A binder for the Tyr recombinase domain-containing protein of *Faecalibaculum rodentium* must accommodate mixed chemistry: the site combines aliphatic and aromatic side chains with arginines, lysines and exposed loop backbone. Covering nonpolar surface releases water favourably, whereas burying a polar group is costly unless it finds a partner.

The target sequence is: MTRLELTDRIDLTLNIRGLSKRTVKIYKTWLTRFFDYVDVEDPSTITLYDCQKFLNHLRNDKNYAIRTHNQAVYALRHLCGTVLMIPYDKNALPRIRPPKTDKPFFSGEQVIQLIDQCEDLELKAAIALSFGCGLRIQEITNIQFRHINKVSHTITIENSKNDRTRTVKYSPSTAAILNSFFLSRQMILRPDDFLFHRKSPQCPMKTSALTQKFSHYIKGFPFSLPEHTFHSLRHSFATMLAWKNVPLPQIQKLMGHASAATTATYIHINESYLVELPDVLTRKEGKSS

The starting design, a helical minibinder of 63 residues, is: DDDEELVEDFGLYARGQGLDWLDFARYLREQYGLEGLKKIRDEMKSPFAKEVFEDWVEFLESL

The predicted pose of the binder on its target:
Amino acid sequence: MTRLELTDRIDLTLNIRGLSKRTVKIYKTWLTRFFDYVDVEDPSTITLYDCQKFLNHLRNDKNYAIRTHNQAVYALRHLCGTVLMIPYDKNALPRIRPPKTDKPFFSGEQVIQLIDQCEDLELKAAIALSFGCGLRIQEITNIQFRHINKVSHTITIENSKNDRTRTVKYSPSTAAILNSFFLSRQMILRPDDFLFHRKSPQCPMKTSALTQKFSHYIKGFPFSLPEHTFHSLRHSFATMLAWKNVPLPQIQKLMGHASAATTATYIHINESYLVELPDVLTRKEGKSS
Amino acid sequence: DDDEELVEDFGLYARGQGLDWLDFARYLREQYGLEGLKKIRDEMKSPFAKEVFEDWVEFLESL
């Protein structure tokens, strides 16, 4: 069996499992690294011991992480059990249970500093939408003016990953930031124009451009970490709502998670969640009051 | 992707509430029920996310 024949078999078996394109890419990336490590001409000679040596080798990688280790484990389990049909016990290729999330976030005070010091009204609006409404970066760059209802303070989010729409409500604090951004445009706003656009209002800003702009901006702040990204704002939204004791199923619905929303359908989460949501941008003096 | 983001948000919630893994598992049972957690697990397409939920389900079944 050649490596090309093995690659085709890996593709076939992964596609049969119905895995996402991203998951398939992760599996194939790890298996490519593994095949480069074992460096055999005939993949049918690969043993369970070869897989174990590779996992041990990963512990010496200076970029080692438990999550990436477990991805390699899952890829090797697929290779052994489904592709090569090597009998094994799961204990021979064990996963490591992660202790807790290491995803960075910003405190509410830190986000307020980011907003207050931001002279770029476009970036300020993007920060407010991510932190204040929990929107994904792709959702933000796809907002058109027809999606915004200035009377109800709502934004309709179309074509999330699950091909569903949802409506999010924005706070008075976010509304003020958006209004300043609208006024700064000094042009007629057409319904199909993008809120965040490239040279033409008919062309949405690239998410990579927003990511890079944000990453450059936060380097000027002493609390900034190398791990902070634009997505950290969305994590901060979820964390702040958790601190305010918003139930987890409600947070998941606001974040647009279809699975959690489906499971929580009879927890009586309805459109009232749009009205009762705390304003995470509130700077209320005297938290003691 | 969506599944993995959901798992990340669960972890962020536990961190925000100051719950360790065991107390968070009990919170999840309170909020979704064991059968609700099994439904979420079974609907997941990401094997990475599914395994994390399997860990919670297995722990809760062991109680």
């Amino acid at each position: 069996m050649t490596r090309l024949e093995l690659t085709d078999r890996i593709d076939l078996t992964l596609n049969i499992r119905g895995l996402s394109k991203r998951t398939v890419k992760i599996y194939k990336t790890w298996l490519t690294r593994f095949f480069d490590y074992v460096d055999v001409e005939d993949p049918s000679t690969i043993t369970l011991y070869d897989c174990q040596k590779f996992l041990n080798h990963l512990r010496n990688d200076k970029n080692y992480a438990i999550r990436t280790h477990n991805q390699a484990v899952y890829a090797l389990r697929h290779l052994c059990g489904t592709v090569l049909m090597i009998p094994y016990d799961k204990n021979a290729l064990p996963r490591i249970r992660p202790p807790k999330t290491d995803k960075p976030f910003f405190s509410g005070e830190q986000v307020i500093q980011l907003i207050d010091q931001c002279e770029d009204l476009e970036l300020k609006a993007a920060i407010a939408l991510s932190f204040g409404c929990g929107l994904r970066i792709q959702e933000i760059t796809n907002i058109q003016f027809r999606h915004i209802n200035k009377v109800s303070h709502t934004i309709t989010i179309e074509n999330s990953k699950n091909d569903r729409t949802r409506t999010v409500k924005y706070s008075p604090s976010t509304a003020a930031i958006l209004n300043s951004f609208f006024l700064s445009r000094q042009m007629i706003l057409r319904p199909d124009d993008f809120l965040f656009h490239r040279k033409s209002p008919q062309c949405p800003m690239k998410t990579s451009a927003l990511t890079q702009k944000f990453s450059h901006y936060i380097k000027g702040f002493p609390f900034s970490l190398p791990e902070h990204t634009f997505h950290s704002l969305r994590h901060s939204f979820a964390t702040m709502l958790a601190w305010k004791n918003v139930p987890l199923p409600q947070i998941q619905k606001l974040m647009g998670h279809a699975s959690a929303a489906t499971t929580a359908t009879y927890i009586h989460i309805n459109e009232s969640y749009l009205v009762e949501l705390p304003d995470v941008l509130t700077r209320k003096e005297g938290k003691s009051s | 992707d969506d599944d993995e983001e959901l798992v990340e948000d669960f972890g962020l919630y536990a961190r925000g509430q100051g719950l360790d893994w065991l107390d968070f598992a009990r919170y999840l049972r309170e909020q979704y029920g064991l059968e609700g957690l099994k439904k979420i697990r079974d609907e997941m397409k990401s094997p990475f996310a599914k395994e994390v939920f399997e860990d919670w389900v297995e722990f809760l079944e062991s109680l």

Each round compares a substitution with the baseline, the best design so far. All structures and outcomes come from computation, not experiment.

## Round 1: F10P

For the F10P variant, the predicted strength of binding shrinks. Phe10, in binder helix 1, rests against target Leu248 and Gln252, whereas the proline variant cannot be placed reliably. Proline removes the aromatic ring and a backbone hydrogen bond donor, so both packing and helix probably suffer.

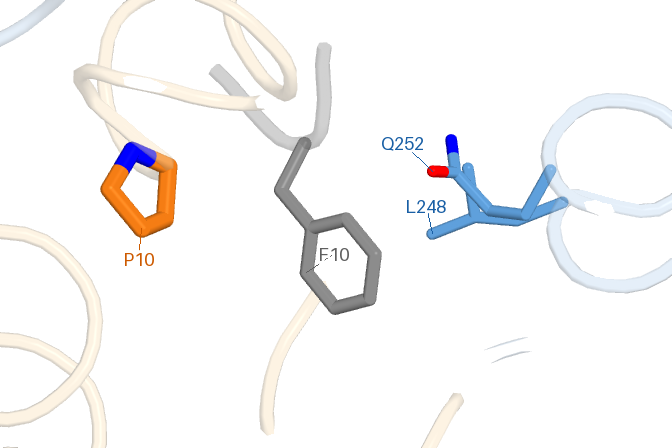
F10P overlaid on the earlier pose, with the old side chain gray, the new one orange and target Leu248 and Gln252 blue. Here and below, any dashes link polar atoms that lie close in one sampled model; a bond that most other predictions lack is treated as absent in the text.

## Round 2: Q31Y

In terms of modelled binding, Q31Y is a step backward from the baseline. Gln31, in binder helix 2, only grazes target Pro247 and Pro249. Tyrosine may be too bulky here, but no dependable pose emerges to confirm this.

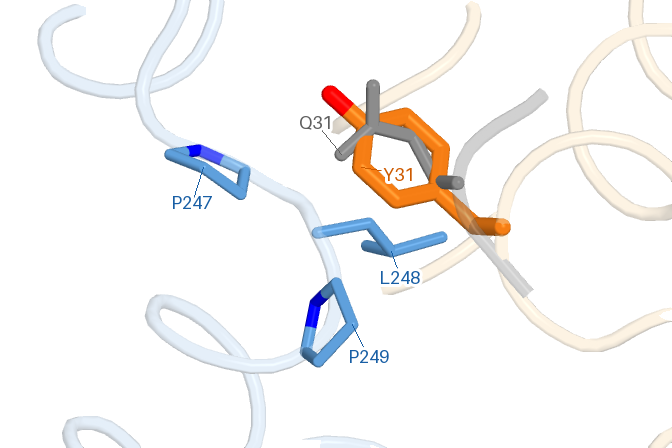
Q31Y beside target Pro247, Leu248 and Pro249.

## Round 3: V52I

Under the V52I variant, interaction with the target is expected to be essentially unaffected. Val52, in binder helix 4, has no persistent contact, and the longer isoleucine merely brushes target Arg95. Helix 1 meanwhile loses packing against target Ala260 and Thr101. Valine stays.

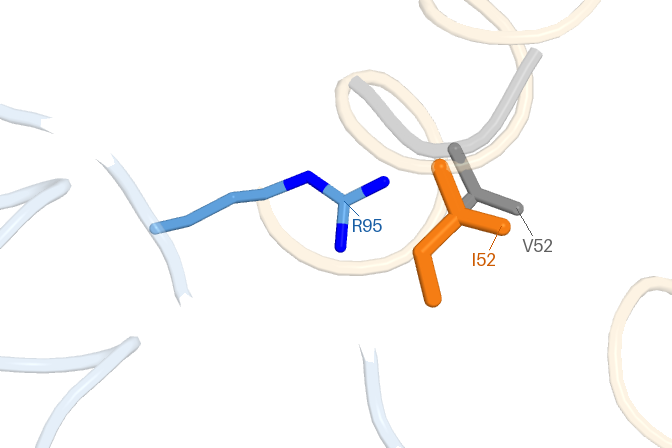
V52I with target Arg95.

## Round 4: L28E

Introduced into the binder, L28E severely compromises predicted affinity. Leu28 of helix 2 lightly touches target Leu248, and the glutamate variant has no reliable placement. So slight a contact hardly explains the loss; the charge plausibly disturbs a nonpolar environment or the binder's own core.

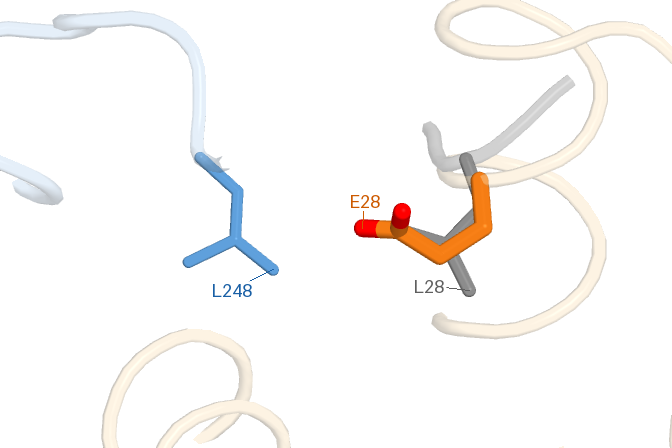
L28E near target Leu248.

## Round 5: G16A

With G16A, the computed strength of binding grows substantially. Alanine preserves the backbone hydrogen bond from this helix 1 position to target Trp243 and adds packing against that residue, although binder Arg15 loses contact with target Thr101. The methyl group likely contributes both nonpolar burial and helix stability. G16A enters the baseline.

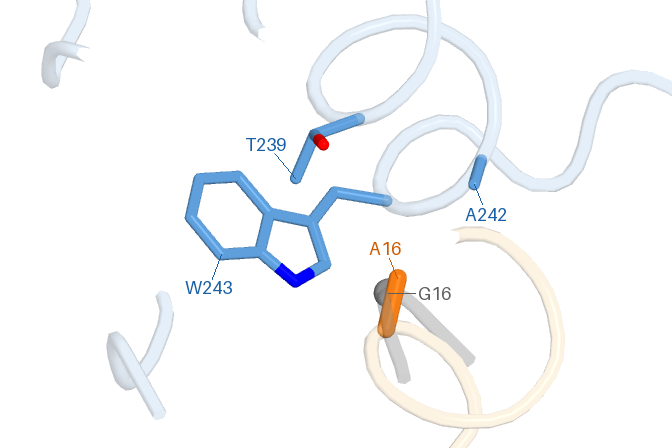
G16A with target Thr239, Ala242 and Trp243.

## Round 6: Y32R

For predicted binding, Y32R is a long step backward. In the baseline, Tyr32 of binder helix 2 lies against target Pro249 and Thr262; with arginine, the complex cannot be modelled confidently. A flexible cation is presumably a poor replacement for a ring stacked against proline.

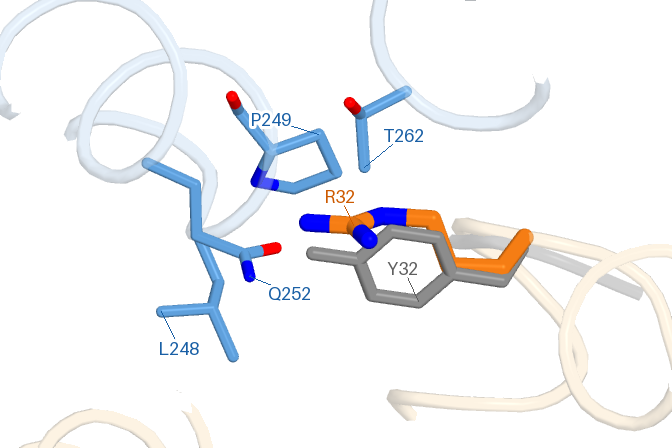
Y32R overlaid on the earlier pose, with target Leu248, Pro249, Gln252 and Thr262.

## Round 7: L22E

Under L22E, interaction with the target is predicted to be favoured. Leu22, in binder helix 2, has no lasting target partner, whereas glutamate forms a salt bridge with target Arg97. This pairing probably explains the gain, and L22E is carried forward alongside G16A.

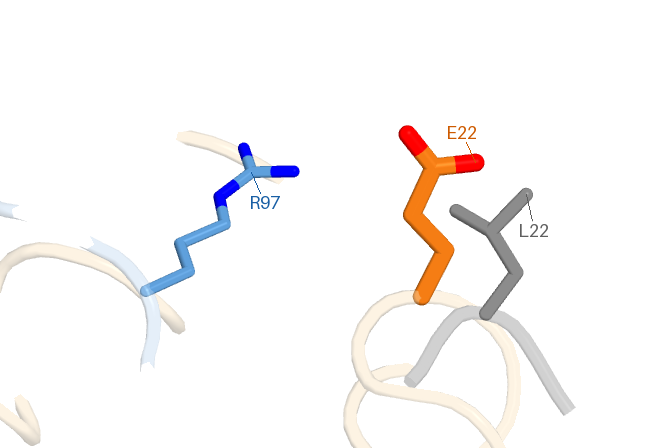
L22E with target Arg97.

## Round 8: R15V

R15V gives a modelled affinity that is compromised. Arg15, in binder helix 1, packs against target Lys100, Thr101 and Phe105 and hydrogen bonds to the backbone of Thr101 and Lys103. Valine retains none of this, apparently lacking both reach and side-chain donors. Contacts with target Arg22 and Tyr27 also disappear elsewhere.

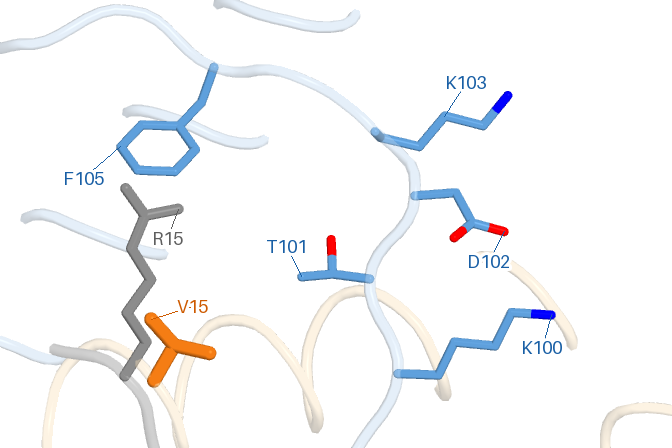
R15V beside target Lys100, Thr101, Asp102, Lys103 and Phe105.

## Round 9: Y13R

For Y13R, the predicted strength of binding shrinks sharply. Tyr13, in binder helix 1, sits among target Ala242, Leu248 and Ile251 and hydrogen bonds to the backbone of Val246. Arginine packs only against target Ala238 and Ala242, while other contacts along the helix shift. Losing the ring and hydrogen bond, and placing charge in nonpolar surroundings, probably all contribute.

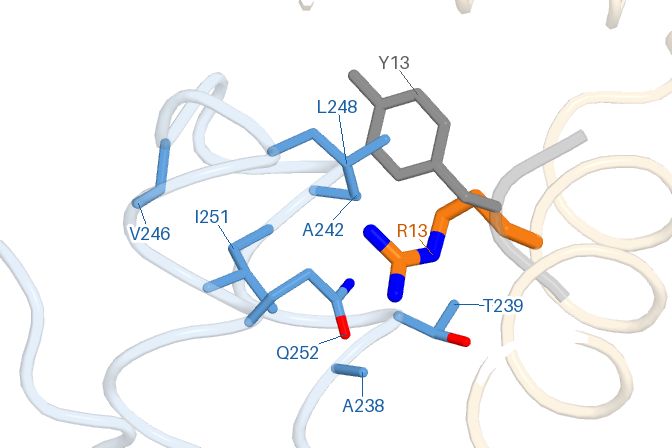
Y13R among target Ala238, Ala242, Val246, Leu248 and Ile251.

## Round 10: Y13W

In computed binding, Y13W falls behind the baseline. Tryptophan keeps tyrosine's packing against target Ala242 and Leu248 and the bond to Val246, but loses Ile251. A salt bridge between binder Glu4 and target Arg67 also goes. The pocket seems to tolerate an aromatic donor better than arginine, while fitting tyrosine best.

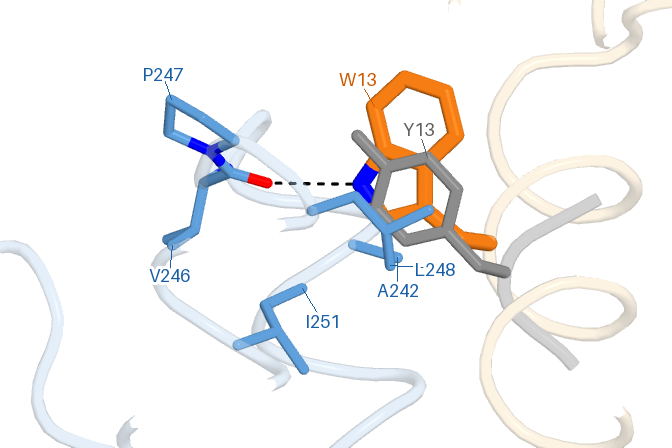
Y13W among target Ala242, Val246, Leu248 and Ile251.

## Round 11: I40L

Under I40L, the modelled interaction is about as favourable as before. Ile40, in binder helix 3, scarcely reaches target Ser259, whereas leucine packs against Ser259, Ala260 and Thr263. Further contacts appear elsewhere, yet the added packing brings no evident benefit, and isoleucine remains.

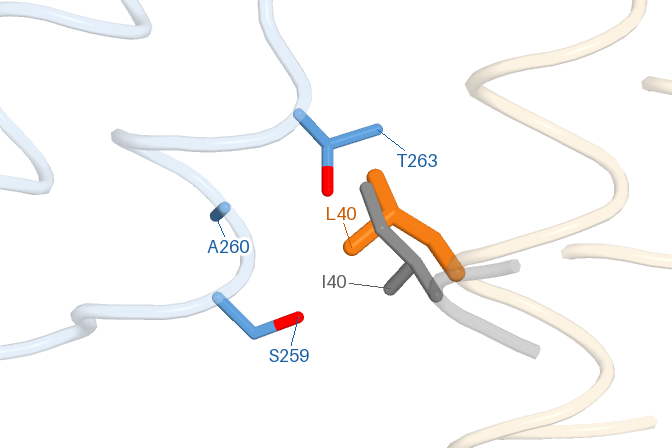
I40L with target Ser259, Ala260 and Thr263.

## Round 12: E51D

Introduced into binder helix 4, E51D conserves predicted affinity. The shorter aspartate still meets target Tyr74 but gives up glutamate's salt bridge with target Arg77, suggesting that this ion pair contributes little. The baseline keeps glutamate.

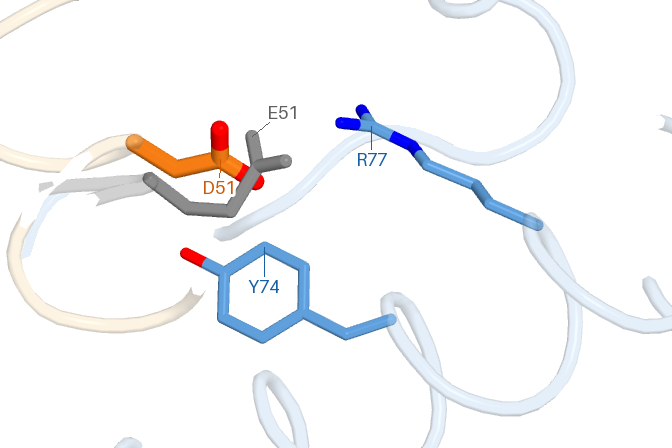
E51D with target Tyr74 and Arg77.

## Round 13: L6T

For the L6T variant, the computed strength of binding persists. Leu6 of binder helix 1 leans on target His257, while threonine only skims Gln252, His257 and Ala260. New contacts from binder Phe10 and Tyr32 to target Ala260 may offset the losses, which include the hydrogen bond from binder Tyr13. Leucine is retained.

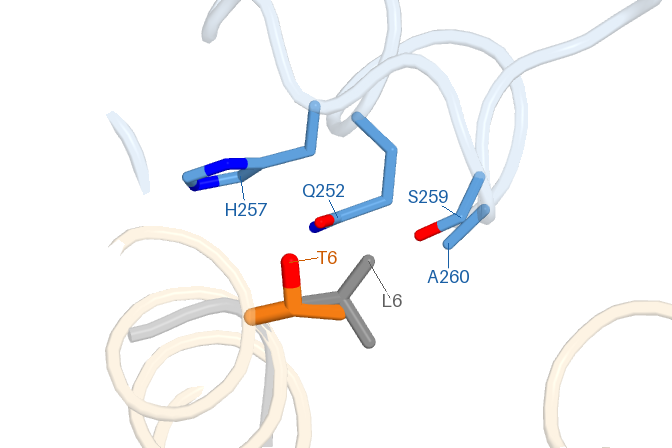
L6T near target Gln252, His257, Ser259 and Ala260.

## Round 14: E43K

In terms of predicted binding, E43K is neither a gain nor a loss. Glu43, in binder helix 3, makes marginal contact with target Ser259; lysine packs there and hydrogen bonds to target Thr262. Among other shifts, binder Ala16 loses its contacts with target Trp243, so the effects may cancel. The substitution is not kept.

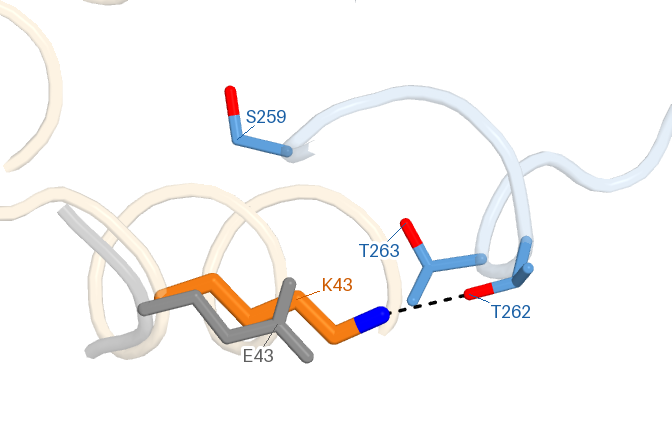
E43K with target Ser259, Thr262 and Thr263.

## Round 15: D9L

Under D9L, interaction with the target is expected to be favoured. Asp9, in binder helix 1, touches target Met255 and hydrogen bonds to His257. Leucine gives up that bond but packs against target Leu248, Ile251, Gln252 and Met255, a largely nonpolar patch that probably suits it better than a carboxylate. Target Gln252 also gains contacts with binder Leu6 and Tyr32 while losing Phe10. D9L joins the baseline.

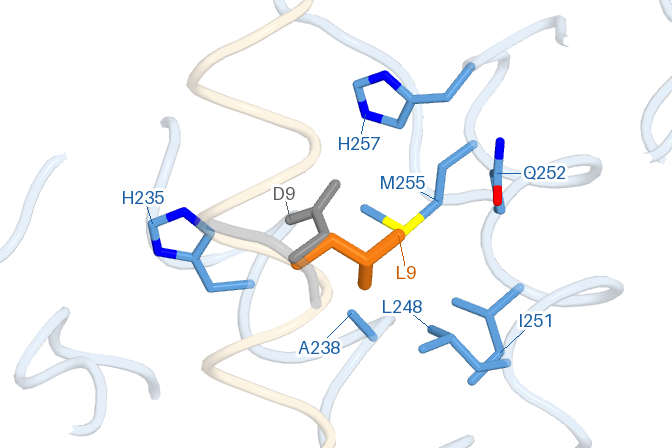
D9L among target Leu248, Ile251, Gln252, Met255 and His257.

## The resulting design and the preferences of the site

The best design combines G16A, L22E and D9L and is predicted to bind far better than the start: DDDEELVELFGLYARAQGLDWEDFARYLREQYGLEGLKKIRDEMKSPFAKEVFEDWVEFLESL

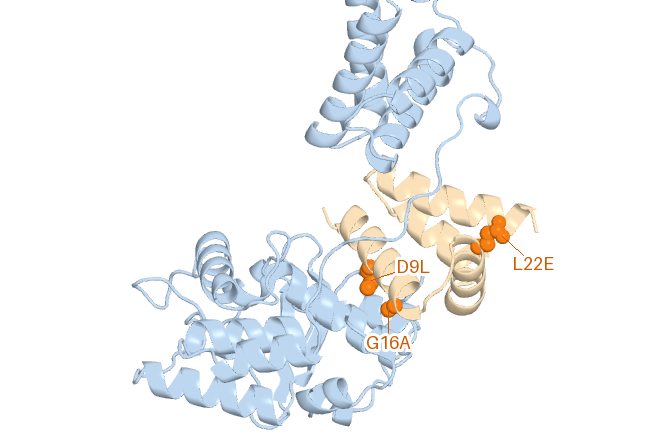
The final complex, with the target pale blue, the binder pale orange and the G16A, L22E and D9L side chains as orange spheres.

The predictions favour a binder whose first two helices cover the target surface from Ala242 to Met255 with well-fitted, uncharged side chains. On the binder, this means leucine at position 9, phenylalanine at 10, alanine at 16 against target Trp243, and tyrosines at 13 and 32, each combining packing with a hydrogen bond.

Charge is favoured where it has a suitable partner, as binder Arg15 has in the backbone of target Lys103 and binder Glu22 in target Arg97. In helix 4, binder Phe48 covers a further patch around target Ile26, Tyr27 and Tyr74, although its contribution is untested. Binder positions 6, 40, 43, 51 and 52 tolerate the substitutions tried, and extra contacts there need not improve predicted binding.

The predictions disfavour proline at binder position 10, charge at 13, 28 or 32, a short nonpolar residue at 15, and added aromatic bulk at 13 or 31.